Client: The target is the biotin carboxyl carrier protein of acetyl-CoA carboxylase, from the Bacteroidota/Chlorobiota group; the sequence may cover one domain of it. The binder is a 63-residue minibinder.
Target sequence: MDTKDIQNLIDFIAQSGLDEVSIETNELKLNVKRYGQTPVSSAQPLAQPVLQQPAPAAPQAVSTPAPTPAPKAEANNYLTIKSPMIGTFYRSAGPDSPSFVEIGDEVKPGKTVCIIEAMKLFNEIESEVAGRIVKVLVENATPVEYDQPLFLVEPI
Starting binder: GREEREALAEYNRDMAIADRIPDEEKRLKARARLTANRIQFIFVAKGYPRPPVTYRPPPLPPQ

This is the structural model for those sequences.
């Protein structure tokens, strides 16, 4: 890669807000770390002790999550497989390929269930859960968001 | 080329979608994944193999 390409890449990485990026190839070894870590400049000297203002009323029983309508109906709890990234959802490796999974199929952690395509790159998505696919929540070739449910899984 | 311009436009669009995520931890992770994917595309678009990219999202701010 020439110098201009490397500069553009570094500028992009710096804008990204990532804490650290490491790229190593046969021809290029690049490690970019963000400045702003201050363990050595440590602590603003005489760091003002943060007087956490304890809110004495804070320990109210927060009732909003306490009324758990999640009485353990374990047989009724479906799991979901959610998208780990934004992109376009595909059920198969290509238009002429069979789907990775169909309704009724058993899946285990690590089984590829779909592809999320982003920026011309295909990302195979593996199940995090074990069970049987009961519903596919997203149509083929449909944009999805981060953490969007893709499949409903009944634990077996 | 055209593919590079389209990929950049897609990256910017998807980052804007990620920025709408209200949960900060999820937002930072979504942005980090898109960025790593973009880095890999930059190499592939120049004819290199898809490189391994190791990255760390920014830490969550204290409460």
What does the site look like?

Consultant: It combines a helix with a greasy face (Leu9, Phe12, Ile13), strands around Asp19 to Glu24 and Glu117 to Ile125, and loops holding Met85, Ile86, Tyr146 and Asp147. The binder covers it with two helices, then a loop and a short strand. Structures and binding effects here all come from computer models, not from experiments, so whether any design really binds is unknown.

Client: Start with A30M + F43L, both in the binder's second helix. Ala30 sits against target Tyr146, and Phe43 fills a pocket of Met1, Leu9, Ile23, Thr25 and Leu28. What happens?

Consultant: Predicted binding is strongly reduced, so the starting design stays the baseline. The variant's pose is too uncertain to read new contacts. Leucine is smaller than phenylalanine and lacks its ring, so it may fill the pocket less well, but the pair doesn't separate that from the bulkier Met30.

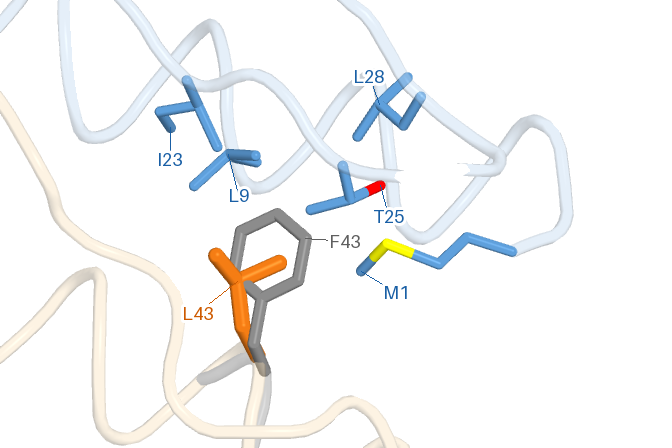
F43L modelled in the earlier design's pose, with the old side chain gray, the new one orange and target residues Met1, Leu9, Ile23, Thr25 and Leu28 blue. Here and below, any dashes link polar atoms that lie close in one sampled model; a bond that most other predictions lack is treated as absent in the text.

Client: Next, V44L + K46Y, further along the same helix. Val44 sits against target Leu121, while Lys46 forms a salt bridge with Asp5.

Consultant: This design underperforms the baseline in silico, and neither mutation is kept. Again, no new contacts can be read reliably. Tyrosine has no positive charge to pair with Asp5, which is a plausible part of the loss; the share of V44L is unknown.

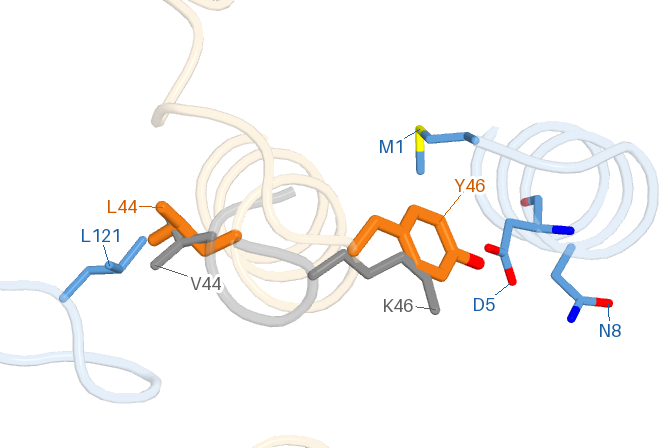
K46Y and V44L modelled in the earlier design's pose, near target residues Met1, Asp5, Asn8 and Leu121.

Client: What about F41W + F43M? Phe41 lies against target Lys120, and Phe43 is back in its pocket.

Consultant: It is predicted to destabilize the complex relative to the baseline, which stands. The new contacts are uncertain. Methionine is hydrophobic but not aromatic, so the pocket may favor a ring; the larger Trp41 could equally be at fault.

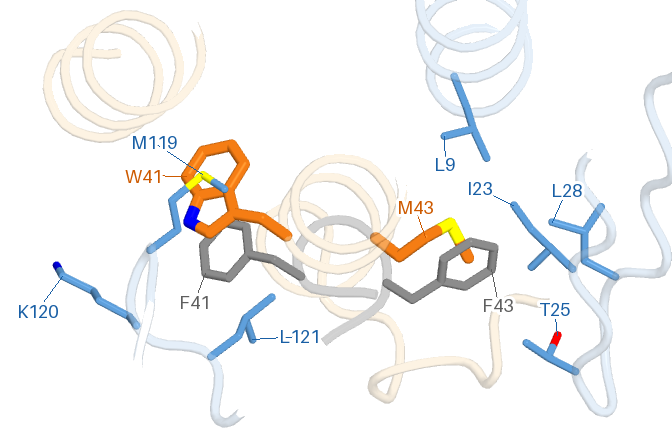
F41W and F43M, with target residues Leu9, Ile23, Thr25, Leu28, Met119, Lys120 and Leu121.

Client: Now R33F + I39V, also in helix 2. Arg33 rests on target Met85, and Ile39 sits among Leu9, Phe12, Ile13 and Ile23.

Consultant: A large predicted loss of affinity, and the baseline is unchanged. No dependable contacts are available for the variant. Valine is smaller than isoleucine and may leave that hydrophobic cluster less filled, although R33F also removes a charge, and the two effects can't be told apart.

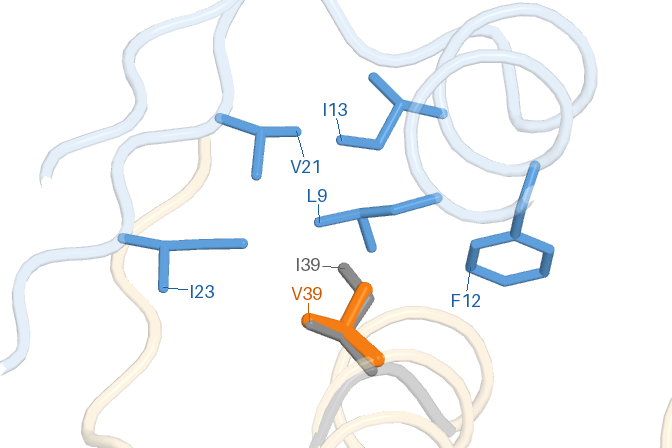
I39V, with target residues Leu9, Phe12, Ile13, Val21 and Ile23.

Client: Consider E10D + I17A + Q40L. In helix 1, Glu10 hydrogen-bonds to the backbone of target Met119 and lies close to the like-charged Glu117, while Ile17 covers Ile86. In helix 2, Gln40 only grazes Leu121.

Consultant: Predicted binding is essentially unchanged, and the baseline is kept. Asp10 loses the hydrogen bond to Met119 but gains a salt bridge with Lys120; Ala17 has only a light touch on Ile86, and Leu40 still grazes Leu121. Gains and losses may simply offset each other.

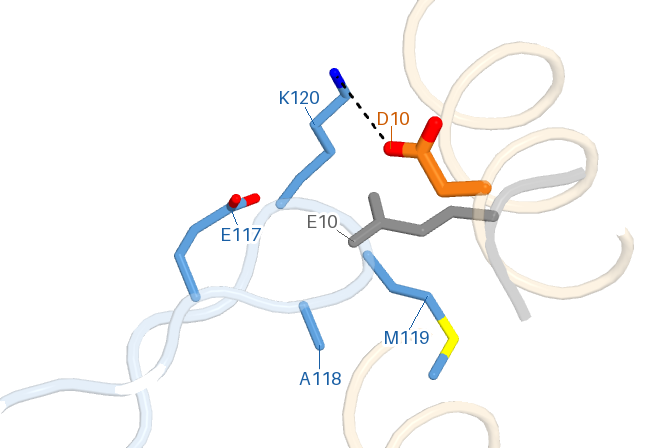
E10D, with target residues Glu117, Ala118, Met119 and Lys120.

Client: Then R33Y + N37Q. Arg33 sits on target Met85. Asn37 touches Met85, Met119 and Leu121, and its side chain hydrogen-bonds to Asn123 and to the backbone of Ala118.

Consultant: Affinity is expected to drop sharply, so both mutations are dropped. The new contacts can't be trusted. Glutamine keeps the amide but is longer, which may upset Asn37's hydrogen bonds; R33Y changes at the same time, so this remains a guess.

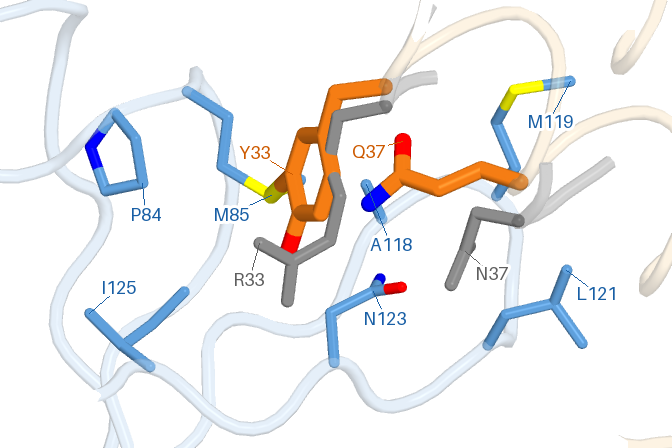
N37Q and R33Y, with target residues Pro84, Met85, Ala118, Met119, Leu121, Asn123 and Ile125.

Client: How about D14L + R38Y + P57I? Asp14, in helix 1, sits against target Ile86. Arg38, in helix 2, covers Phe12 and Met119. Pro57, in a loop, grazes Leu18 and Asp19.

Consultant: This one outperforms the baseline in silico and replaces it, carrying all three mutations forward. Tyr38 covers the same two residues as Arg38 did, Leu14 lightly touches Ile86, Ala118 and Met119, and Ile57 is placed much like Pro57. Swapping charged side chains for hydrophobic or aromatic ones probably suits these greasy neighbors, though no single mutation is isolated.

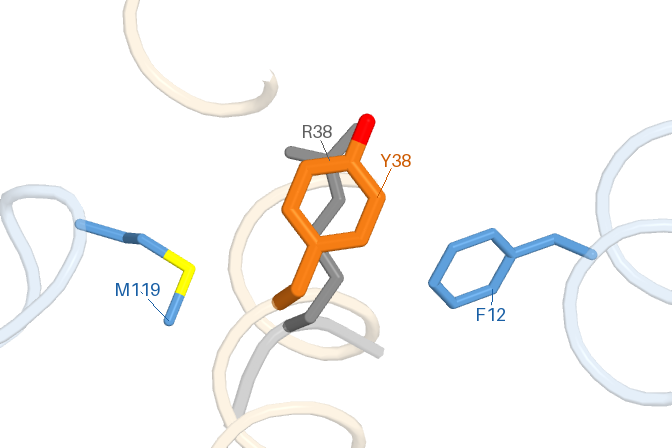
R38Y, with target residues Phe12 and Met119.

Client: From that new baseline, try I17L + V44I + Y55R. Ile17 rests on target Ile86, Val44 on Leu121, and Tyr55, in the binder's strand, on Leu18 and Val21.

Consultant: Predicted binding is reduced, and the baseline holds. The pose shifts: Arg55 now lies against Asn123, and Leu17 and Ile44 make only slight contact with their old partners. A charged arginine is probably a poor replacement for tyrosine beside Leu18 and Val21, but the other two changes may contribute.

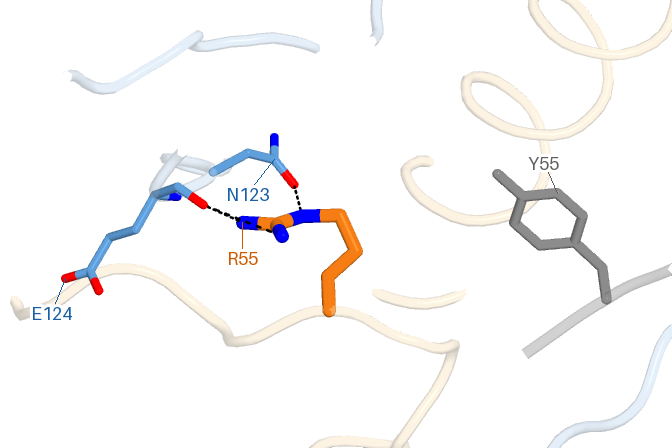
Y55R, with the old binder laid onto the new pose and target residues Asn123 and Glu124.

Client: Does R33N + N37Q + R56K do any better? Arg33 and Asn37 hold the places described before. Arg56, in the strand, pairs through its backbone with target Asp19 and Glu20 and forms a salt bridge with Glu20.

Consultant: No, it is predicted to weaken the complex, and nothing is carried forward. Lys56 keeps both the backbone pairing and the salt bridge. Gln37 keeps Met85 and the bond to Asn123 but loses Met119, Leu121 and the bond to Ala118's backbone, while Asn33 only grazes Pro84 and Met85. The lost contacts at 33 and 37 are therefore the likelier cause.

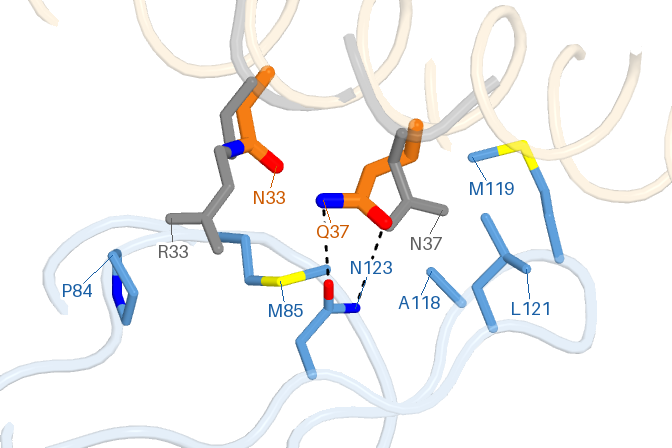
N37Q and R33N, with target residues Pro84, Met85, Ala118, Met119, Leu121 and Asn123.

Client: Next comes T35I + P52K. Thr35, in helix 2, sits against target Phe12 and Leu18; Pro52, at the start of the strand, pairs through its backbone with Glu24.

Consultant: It is predicted to stabilize the complex, and both mutations join the baseline. Ile35 contacts Phe12 and Ser16, and Lys52 keeps the backbone pairing. Isoleucine is larger and more hydrophobic than threonine, which may suit Phe12, but the share owed to P52K is unknown.

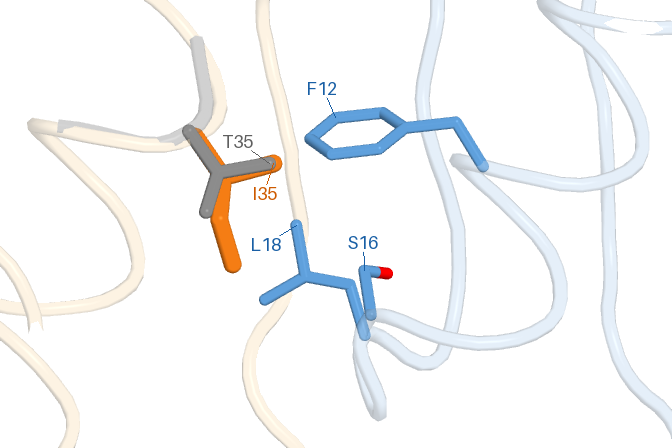
T35I, with the old binder laid onto the new pose and target residues Phe12, Ser16 and Leu18.

Client: Now L14V + R20M + Y38L. Leu14 lightly touches target Ile86, Ala118 and Met119; Arg20, near the end of helix 1, has no steady contact; Tyr38 covers Phe12 and Met119.

Consultant: Predicted affinity falls steeply, and the baseline stays. Yet Val14 gains firmer contact with Ile86, Leu38 still reaches Phe12 and Met119, and Met20 touches nothing steadily. The contacts don't explain a loss this large; losing Tyr38's aromatic ring is one possibility.

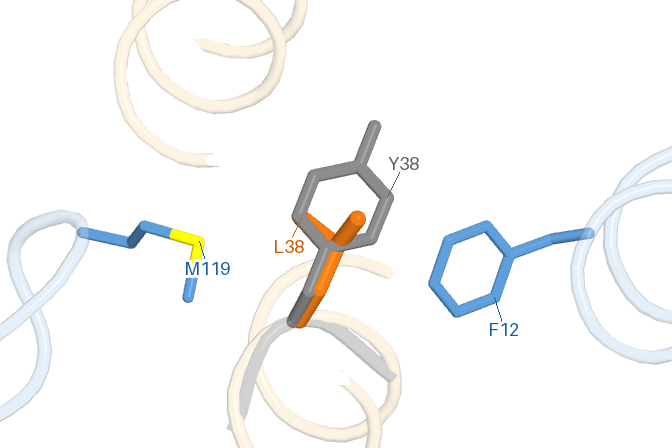
Y38L, with target residues Phe12 and Met119.

Client: And A18M + R20F + I21T, around the end of helix 1? Ala18 grazes target Ile86, Arg20 contacts nothing steadily, and Ile21 sits against Tyr146.

Consultant: The complex is predicted to be much less stable, so the baseline is retained. Met18 gains contact with Ile86, but Thr21 loses Tyr146, and Phe20 finds no steady partner. The smaller, more polar threonine may explain some of the damage; the bundle leaves the rest open.

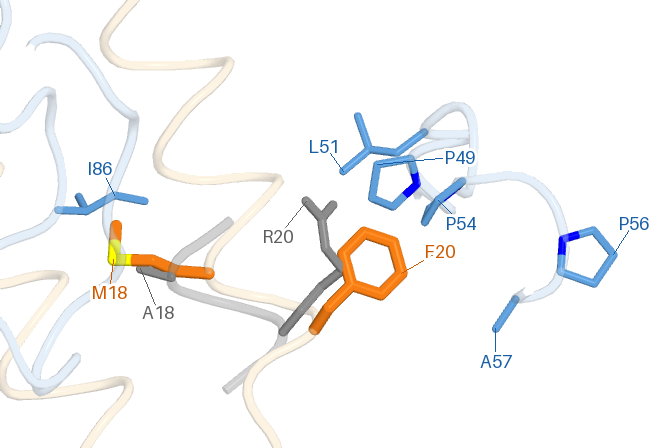
R20F and A18M, with target residues Pro49, Leu51, Pro54, Pro56, Ala57 and Ile86.

Client: What of F41M + F43L + R50Q? Phe41 lies on target Leu121 and Phe43 fills its pocket. Arg50, in the loop before the strand, covers Leu121, and its side chain hydrogen-bonds to Asn123 and to the backbone of Phe122.

Consultant: This design falls far below the baseline in silico, and none of it is kept. Met41 holds on to Leu121, but Leu43 retains only Ile23 from its pocket, and Gln50 loses all of Arg50's partners, just brushing Glu24. Glutamine is shorter and uncharged, so it probably can't replace arginine here; the weakened position 43 likely adds to the loss.

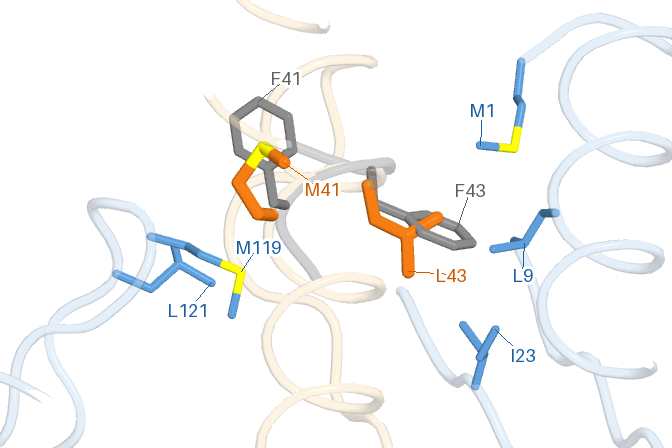
F43L and F41M, with the old binder laid onto the new pose and target residues Met1, Leu9, Ile23, Met119 and Leu121.

Client: Try A7R + Y38D + Y55D. Ala7, in helix 1, grazes target Met119; Tyr38 covers Phe12 and Met119; Tyr55 rests on Leu18.

Consultant: A severe predicted loss, with the baseline unchanged. Arg7 has no steady contact, while Asp38 and Asp55 stay near the old partners, Asp55 also reaching Val21. Contact alone is evidently not enough: a negative charge is probably unfavorable against such hydrophobic residues.

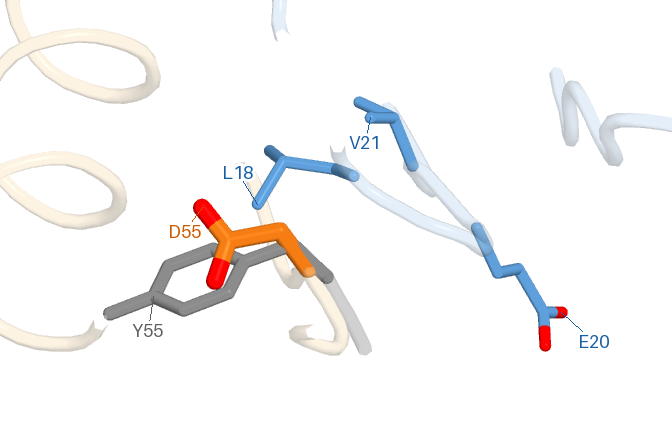
Y55D, with target residues Leu18, Glu20 and Val21.

Client: Position 7 again, with A7V + K29R. Ala7 still grazes target Met119, and Lys29, in helix 2, sits against Tyr146.

Consultant: Predicted binding is improved, and both mutations enter the baseline. Val7 now makes firm contact with Met119 and Lys120, while Arg29 keeps Tyr146 and its positive charge. The extra hydrophobic bulk at position 7 is the likelier source of the gain, though K29R isn't tested alone.

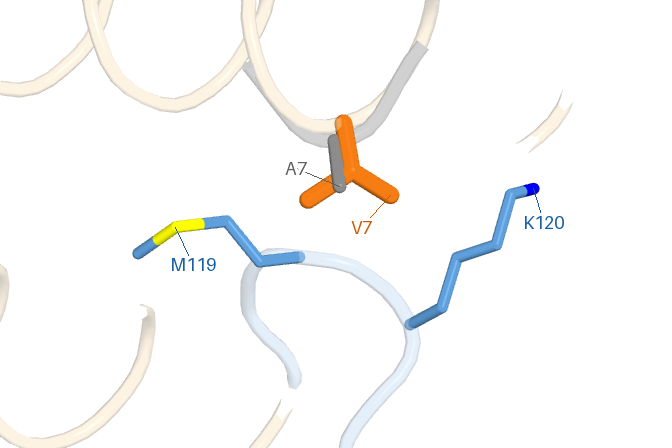
A7V, with target residues Met119 and Lys120.

Client: And F41L + R50N? Phe41 lightly touches target Met119 and Leu121, and Arg50 has the same partners as before.

Consultant: Affinity is expected to be greatly reduced, so the baseline stands. Leu41 sits well on Leu121, but Asn50 loses Leu121, Asn123 and the backbone of Phe122, with only a faint touch on Glu24. As with glutamine, a shorter, uncharged side chain probably can't do arginine's work.

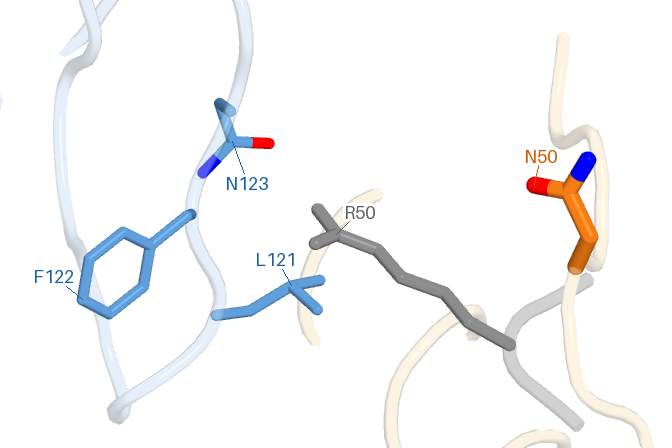
R50N, with target residues Leu121, Phe122 and Asn123.

Client: Which design comes out best overall?

Consultant: The baseline carrying A7V + D14L + K29R + T35I + R38Y + P52K + P57I, which is predicted to bind far better than the starting design.
Best design: GREEREVLAEYNRLMAIADRIPDEEKRLRARARLIANYIQFIFVAKGYPRPKVTYRIPPLPPQ

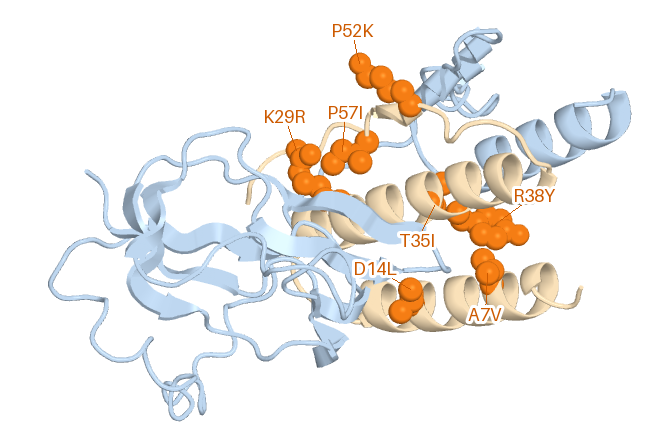
The whole final complex, with the target pale blue, the binder pale orange and the side chains that differ from the start shown as orange spheres.

Client: So what does this target want from a binder?

Consultant: The predictions favor a hydrophobic core along helix 2. Phe43 belongs in the Met1, Leu9, Ile23, Thr25 and Leu28 pocket: every design with leucine or methionine there does worse, though always alongside other changes. Ile39 and Ile35 suit the area around Phe12, and Tyr38 looks better than arginine, leucine or aspartate, with the same caveat. On helix 1, valine at position 7 looks favorable against Met119 and Lys120, whereas arginine appears in a losing design.

Around that core, specific polar contacts seem worth keeping: Asn37 with Asn123 and the backbone of Ala118, Arg50 with Asn123 and the backbone of Phe122, and Lys46 with Asp5. The strand's backbone pairing with Asp19, Glu20, Ser22 and Glu24 is kept in the best design, and Arg56 adds salt bridges to Asp19 and Glu20.

The predictions advise against shortening Arg50, lengthening Asn37, or putting charge in place of Tyr55. Position 17 seems more tolerant, since alanine there appears in a design that breaks even. Most mutations are tested in groups, so these are leanings to test one at a time, not rules.